Changing a nanobody against Cas2, one residue at a time

The target is the CRISPR-associated endoribonuclease Cas2 from Lachnospiraceae: MWVVLTYDVEAKKDRKALKICRRYLTHVQESVFEGDITEGKLNKLKIELQAVIDDKYDSVIIYEMNSSRTCRKESIGCYETADNII

The starting binder, a nanobody numbered sequentially along its chain, is: QVQLVESGGGSVQAGGSLRLSCAASGTTSILFIMGWFRQAPGKEREGVAALNTINGKTYYADSVKGRFTVSLDNAKNTVYLQMNSLKPEDTALYYCAASIRLGPGALEPREYNYWGQGTQVTVSA

Predicted complex (target, then binder):
Amino acid sequence: MWVVLTYDVEAKKDRKALKICRRYLTHVQESVFEGDITEGKLNKLKIELQAVIDDKYDSVIIYEMNSSRTCRKESIGCYETADNII
Amino acid sequence: QVQLVESGGGSVQAGGSLRLSCAASGTTSILFIMGWFRQAPGKEREGVAALNTINGKTYYADSVKGRFTVSLDNAKNTVYLQMNSLKPEDTALYYCAASIRLGPGALEPREYNYWGQGTQVTVSA
């Protein structure tokens, strides 16, 4: 499945949230991640994020789609990915 | 697609009990929050109870605290609402809902993405 994930966490948690998400998804920009993921791995990601999140101050939203082909993506300005291999 | 199907509604006299069930299907993905909402005729939809499906934290409206209990059966992918000491003012259409968002507002209808069709609860004096 294809997902788009964003979080808004307290600054002290930002590095840990980033480190968790980067193991599963591609970092787009800011606190936004995307990519193909299995349901089993997505559930592991959700569990890891729940352990960091305080639902009083922090939030996570995950949009789940069957395929990236149902999602239209546009960019304006500079955009770089961490994955630059070939 | 996530599908939510409520059951267990009906008519009882004041002081009675009912247990609502909500079966979730159409996904094996974790839904962060599942909740129960109600709407009486001419009133706005209001949050009743909710549950975080990962850590088991529960949320209750003040009007139902001590009378209602929300619970989850992970093996059946089913959320329950046990309603005890029912009052005529509990009469409403009860909805199951689920959210893809983890954050504040577990009892706020606008924070929920998936909704069931509802089950009627009627409490007579």
């Amino acid at each position: 499945m294809w997902v788009v994930l964003t979080y808004d966490v307290e600054a002290k948690k930002d590095r840990k949230a980033l480190k968790i998400c980067r193991r599963y998804l591609t970092h787009v920009q800011e606190s936004v991640f995307e990519g193909d993921i299995t349901e089993g791995k997505l559930n592991k990601l959700k569990i890891e994020l729940q352990a960091v999140i305080d639902d009083k101050y922090d939030s996570v939203i995950i949009y789940e789609m069957n395929s990236s082909r149902t999602c239209r993506k546009e960019s304006i300005g500079c955009y770089e990915t961490a994955d630059n291999i070939i | 697609q996530v599908q939510l199907v409520e059951s267990g509604g009906g008519s009882v006299q004041a002081g009675g009990s009912l247990r609502l069930s909500c079966a979730a299907s159409g996904t094996t993905s974790i839904l962060f929050i599942m909740g129960w909402f109600r709407q009486a005729p001419g009133k706005e939809r209001e949050g009743v109870a909710a549950l975080n499906t990962i850590n088991g934290k529960t949320y209750y409206a003040d009007s139902v605290k001590g009378r209602f209990t929300v619970s989850l059966d992970n093996a059946k992918n089913t959320v329950y609402l046990q309603m005890n000491s029912l009052k005529p003012e509990d009469t409403a259409l009860y909805y199951c809902a689920a959210s893809i968002r983890l954050g504040p507002g577990a009892l706020e209808p606008r924070e929920y993405n998936y909704w069931g069709q509802g089950t009627q609860v009627t409490v007579s004096a």

Nothing here has been tested at the bench, so all structures and effects on binding are computed predictions.

What happens if the starting binder, our first template, receives Gly103Asn in CDR3? Prediction: the change is expected to reduce affinity. Glycine only grazes the target's Asp55, Asp58 and Ser59, and asparagine does no more. The contacts do not explain the loss, but glycine allows backbone angles that other residues resist, and the loop may need that freedom.

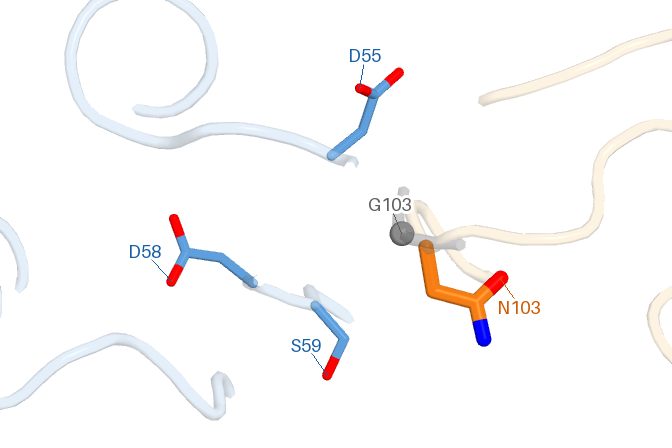
Gly103Asn near the target's Asp55, Asp58 and Ser59, with the old side chain in gray, the new one in orange and target residues in blue. These views use one predicted model apiece and draw its polar contacts as dashes; a bond that most other predictions lack is treated as absent in the text.

How does Phe32Val in CDR1 fare? Prediction: it should be very harmful. The template's phenylalanine rests against the target's Lys46 and Ile62, bridging a helix and a strand. With valine, the binder cannot be placed reliably. A short branched side chain probably cannot span the distance that the ring covers.

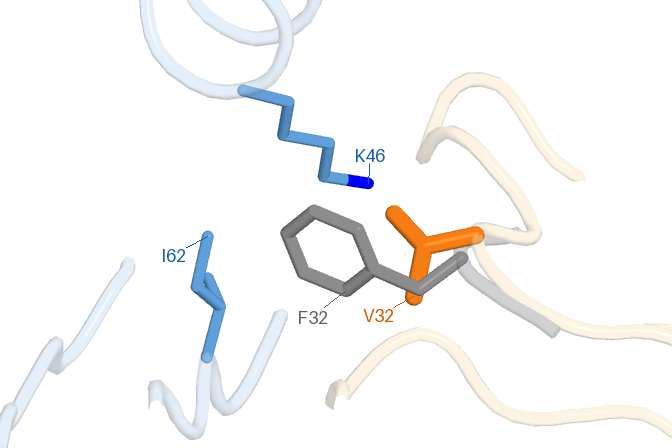
Phe32Val laid onto the template's pose, beside the target's Lys46 and Ile62.

What about Leu102Asn in CDR3? Prediction: a large drop in affinity is expected. Leucine lies against the target's Gln50 and Ile53, while its backbone hydrogen-bonds to that of the target's Val60. The asparagine design has no dependable binding arrangement. Burying an amide costs it its bonds to water, and this spot may offer nothing in return.

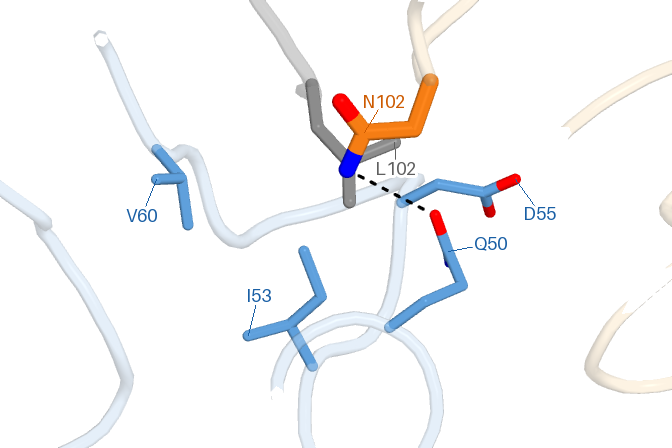
Leu102Asn with the target's Gln50, Ile53, Asp55 and Val60.

What does Gly103Leu do in the same loop? Prediction: this change is very harmful in the model. Glycine's light contact with the target's Asp55, Asp58 and Ser59 gives way to an uncertain complex. Since polar asparagine and nonpolar leucine both do worse, the likely difficulty is having a side chain here at all.

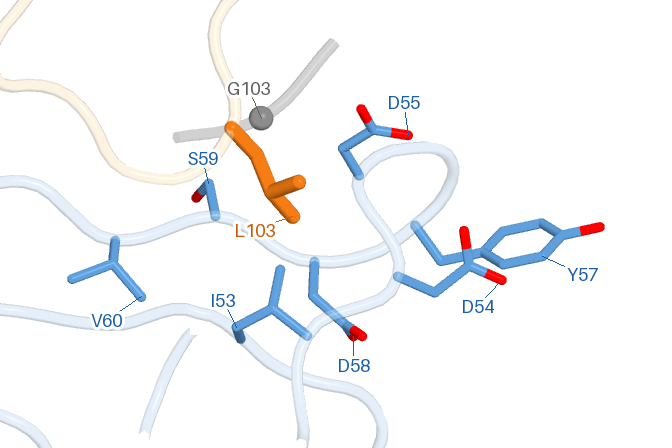
Gly103Leu laid onto the template's pose, with the target's Asp55, Asp58, Ser59 and their neighbours.

How does the binder respond to Phe32Asp? Prediction: affinity is expected to fall sharply. The ring's contact with the target's Lys46 and Ile62 has no convincing replacement, and the binder's position is left unresolved. Aspartate could in principle pair with lysine, but it is short and charged, probably a poor substitute for a broad surface beside isoleucine.

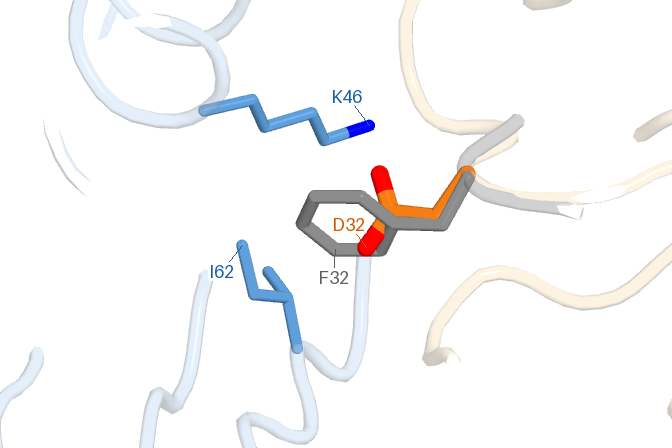
Phe32Asp laid onto the template's pose, near the target's Lys46 and Ile62.

Where does Ile30Lys in CDR1 lead? Prediction: it is expected to be harmful. Isoleucine nestles against Asn43, Lys46 and Ile47 on the target's helix, and its backbone hydrogen-bonds to Asn43 and Lys46. Lysine gives up those interactions and only brushes the target's Leu42, Lys46, Ile62 and Glu64. It forms no salt bridge with Glu64, so its charge seems to bring little benefit.

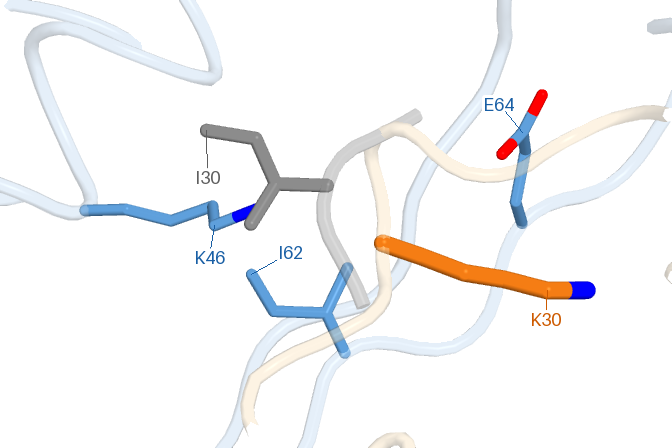
Ile30Lys with the old binder laid onto the new pose, showing the target's Lys46, Ile62 and Glu64.

What follows from Leu102Gln? Prediction: the design is expected to have much lower affinity. Leucine's fit against the target's Gln50 and Ile53, and its backbone bond to Val60, give way to a complex that cannot be modelled with assurance. Glutamine reaches farther than asparagine yet also fails, which points toward polarity as the shared problem.

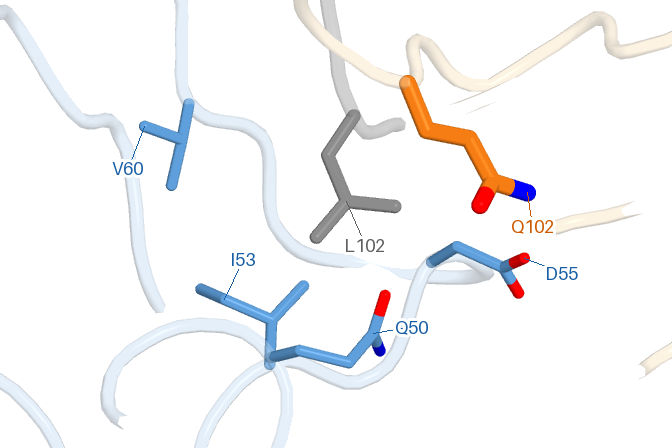
Leu102Gln laid onto the template's pose, among the target's Gln50, Ile53, Asp55 and Val60.

What is the effect of Arg101Tyr in CDR3? Prediction: it is expected to be strongly harmful. Arginine leans on Ile61 in the target's strand, whereas the tyrosine design finds no trustworthy placement. Arginine can lay its flexible carbon chain along a nonpolar neighbour while keeping its charge in water, which a rigid ring may be unable to imitate.

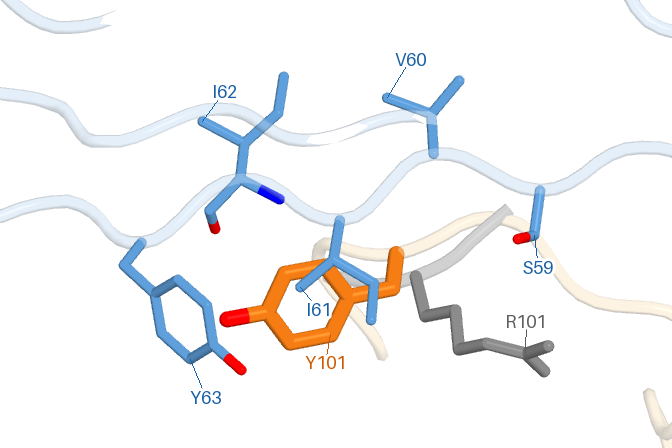
Arg101Tyr laid onto the template's pose, along the target's strand from Ser59 to Tyr63.

Moving to CDR2, what does Asn55Arg do? Prediction: it should reduce affinity greatly. The binder's asparagine makes only glancing contact with the target's Gln50, yet with arginine the whole docking becomes doubtful. So light a contact does not account for so large an effect. Asparagine often stabilizes tight turns and may be shaping this loop.

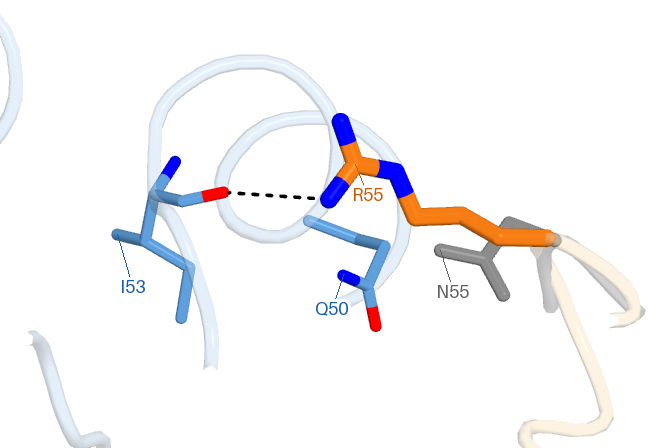
Asn55Arg near the target's Gln50 and Ile53.

How does Pro104Glu in CDR3 turn out? Prediction: this is expected to be a very harmful change. Proline sits against Asp55 in a target loop, and with glutamate no reliable complex emerges. The change removes a backbone constraint and would bring a negative charge near another, either of which could be responsible.

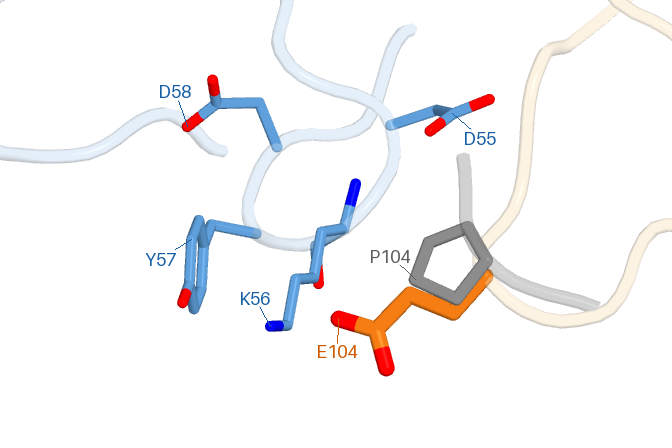
Pro104Glu laid onto the template's pose, beside the target's Asp55, Lys56, Tyr57 and Asp58.

What should we expect of Ile30Asp? Prediction: affinity is expected to drop steeply. Isoleucine's contacts with the target's Asn43, Lys46 and Ile47 give way to an undetermined binding position. With lysine also doing worse, the position appears to dislike charge of either sign.

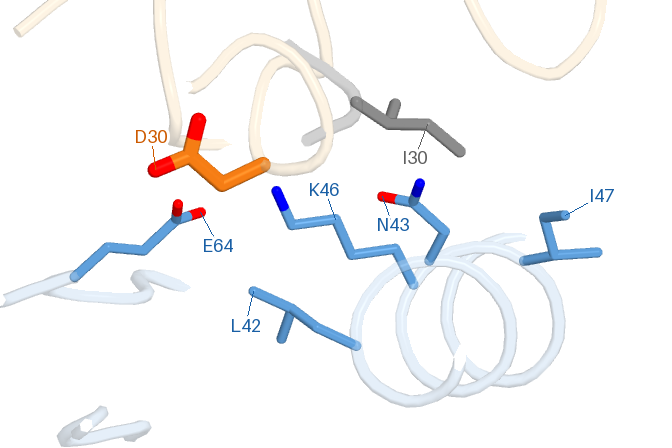
Ile30Asp laid onto the template's pose, with the target's Leu42, Asn43, Lys46, Ile47 and Glu64.

What comes of Tyr59Ala in CDR2? Prediction: the change looks very harmful in the model. The binder's tyrosine hydrogen-bonds to the target's Asp55, and the alanine design cannot be docked with any certainty. Alanine has neither the hydroxyl nor the ring that positions it, so we cannot tell which loss matters more.

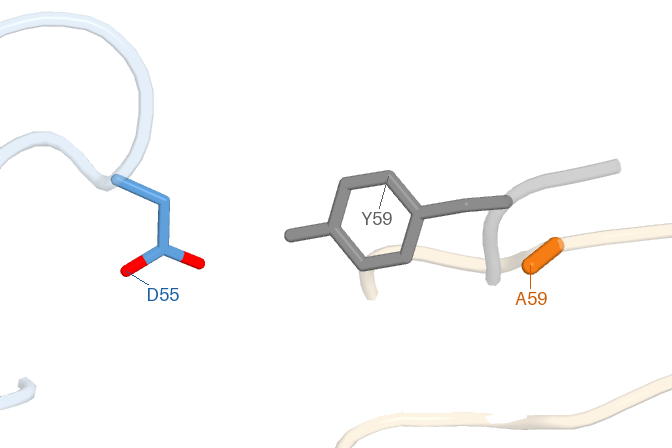
Tyr59Ala and the target's Asp55.

And what of Asn55Leu? Prediction: a large reduction in affinity is expected. The template's asparagine just reaches the target's Gln50, and with leucine the model settles on no credible arrangement. Leucine is close to asparagine in size and arginine is not, yet both fail, consistent with a role for asparagine in the shape of CDR2.

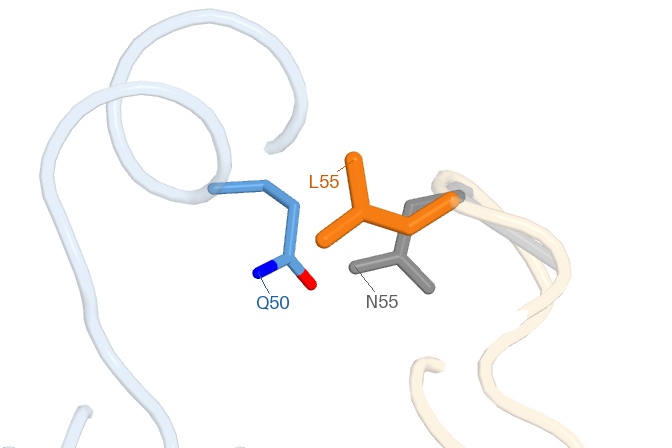
Asn55Leu beside the target's Gln50.

How does Leu102Tyr compare with the template? Prediction: it is expected to be highly harmful. Leucine is seated by the target's Gln50 and Ile53 with its backbone bonded to Val60, but tyrosine leaves the complex poorly defined. Taken with the two amides, this suggests a space that suits a medium-sized aliphatic side chain, with little tolerance for polar tips or extra bulk.

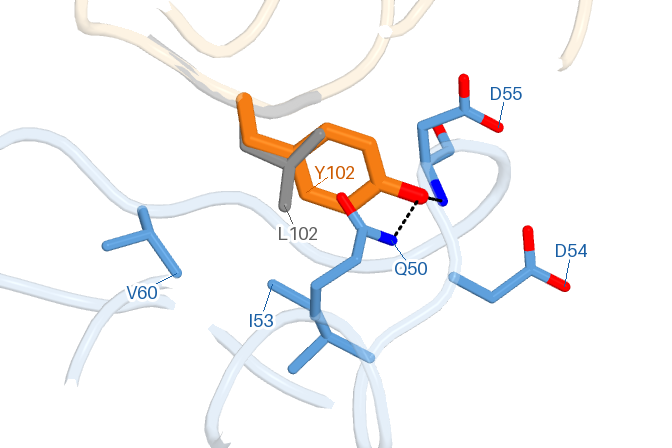
Leu102Tyr with the target's Gln50, Ile53, Asp54, Asp55 and Val60.

What does Phe32Tyr bring? Prediction: affinity is expected to be much reduced. Tyrosine keeps the ring that meets the target's Lys46 and Ile62, yet the binder no longer has a secure placement. The only addition is a hydroxyl, which may point into nonpolar surroundings without a hydrogen-bonding partner.

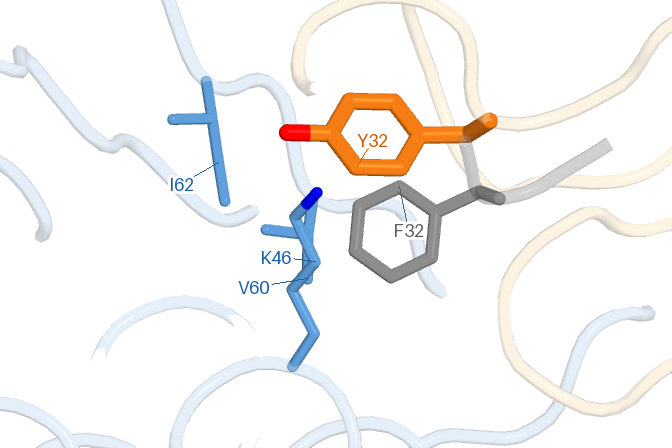
Phe32Tyr near the target's Lys46, Val60 and Ile62.

What happens with Ile30Val? Prediction: the change is expected to enhance affinity, and this design becomes the template. Where isoleucine contacted Asn43, Lys46 and Ile47 on the target's helix, valine rests on Ile62 and Glu64 of its strand. The binder's Pro104 also gains contact with the target's Lys56. Removing one carbon seems to let CDR1 settle differently while keeping this position nonpolar, as lysine and aspartate do not.

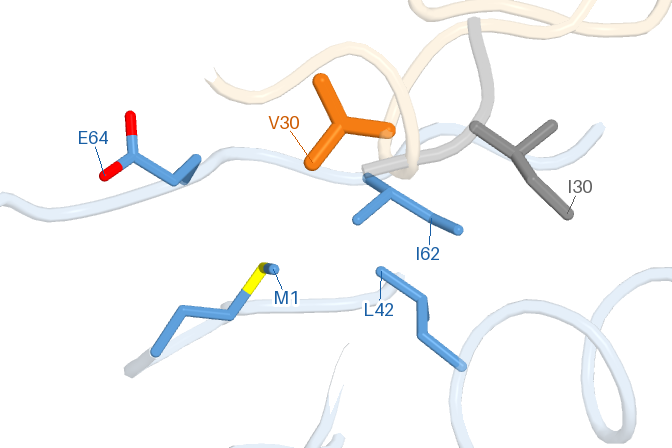
Ile30Val with the old binder laid onto the new pose, showing the target's Met1, Leu42, Ile62 and Glu64.

With Val30 in place, how does Ile100Trp in CDR3 fare? Prediction: it is expected to be very harmful. Isoleucine lies across the target's Ile61, Ile62 and Tyr63 and makes a backbone-to-backbone hydrogen bond with Ile62. Tryptophan keeps that bond and the contact with Tyr63, but no longer fits against Ile61 or Ile62. The larger side chain apparently follows the strand less closely.

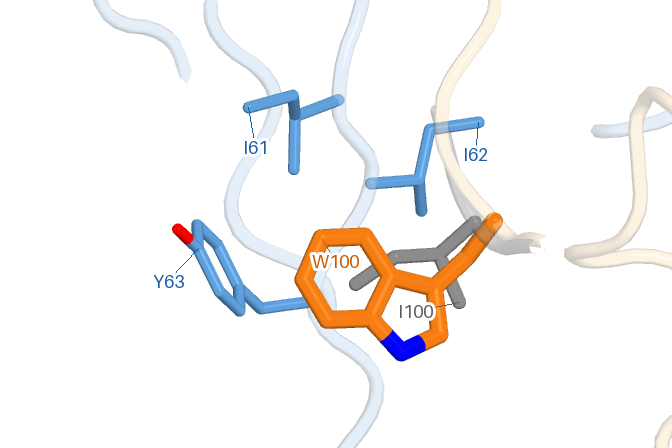
Ile100Trp against the target's Ile61, Ile62 and Tyr63.

On the same template, what does Phe32Trp do? Prediction: it is expected to be helpful, and Trp32 joins Val30 in the template. Phenylalanine here touches the target's Lys46, Val60 and Ile62, and tryptophan meets the same residues, while the binder's Ser29 gains a hydrogen bond to the target's Glu39. The broader ring may fill the space between helix and strand better, without tyrosine's projecting hydroxyl. Valine, aspartate and tyrosine were tried before Ile30Val, however, so that comparison is imperfect.

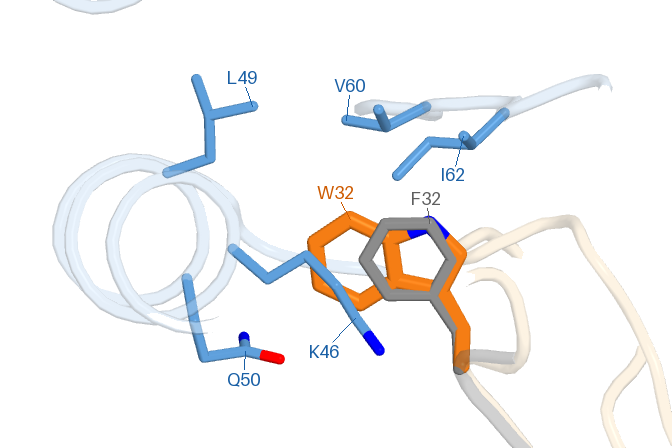
Phe32Trp among the target's Lys46, Leu49, Gln50, Val60 and Ile62.

What is the effect of Leu31Arg, between Val30 and Trp32? Prediction: it should reduce affinity substantially. Both side chains leave the backbone hydrogen bond to the target's Lys46 intact. The binder's Val30 picks up contact with the target's Glu64, but its Ser29 loses the bond to the target's Glu39. Arginine may unsettle CDR1 or be repelled by Lys46, though the contacts only partly explain a loss this large.

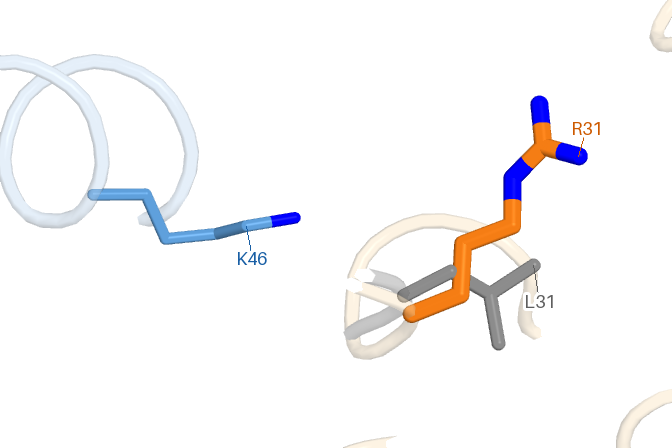
Leu31Arg beside the target's Lys46.

The best design overall is Ile30Val+Phe32Trp, predicted to bind far better than the start and with a confidently modelled interface: QVQLVESGGGSVQAGGSLRLSCAASGTTSVLWIMGWFRQAPGKEREGVAALNTINGKTYYADSVKGRFTVSLDNAKNTVYLQMNSLKPEDTALYYCAASIRLGPGALEPREYNYWGQGTQVTVSA

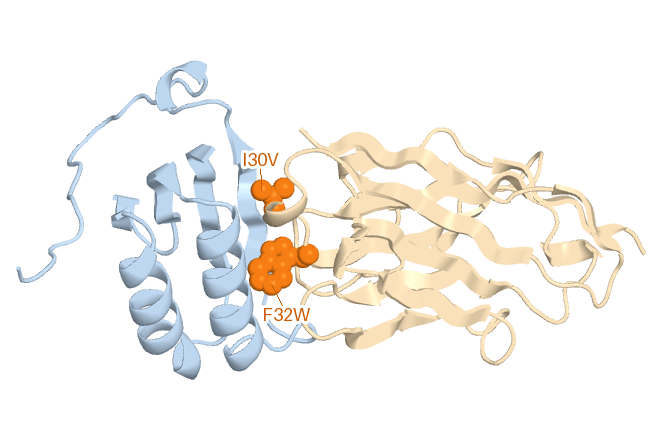
The whole final complex, with the target in pale blue, the binder in pale orange and the changed side chains, Val30 and Trp32, as orange spheres.

What, then, does this target want from a binder? The predictions favor nonpolar side chains closely matched to its helix and neighbouring strand. In CDR1, that means a small branched residue at position 30 against the target's Ile62, and a large aromatic ring at 32 against its Lys46, Val60 and Ile62. In CDR3, they favor isoleucine at 100 and leucine at 102, whose backbones pair with the target's Ile62 and Val60, together with Arg101, Gly103 and Pro104.

Polar contacts surround this core. The binder's Ser29 hydrogen-bonds to the target's Glu39, and its Tyr59 to the target's Asp55. The binder's Thr27, Asn52, Ile54 and Lys57 also contact the target, the last through a salt bridge to Asp55, but were never varied.

The predictions argue against charge at binder position 30, arginine at 31, short side chains or tyrosine at 32, aromatic bulk at 100 to 102, and amides at 102. They also favor keeping the binder's Tyr59 and Pro104, and leaving its Asn55 and Gly103 alone, however lightly these two touch the target.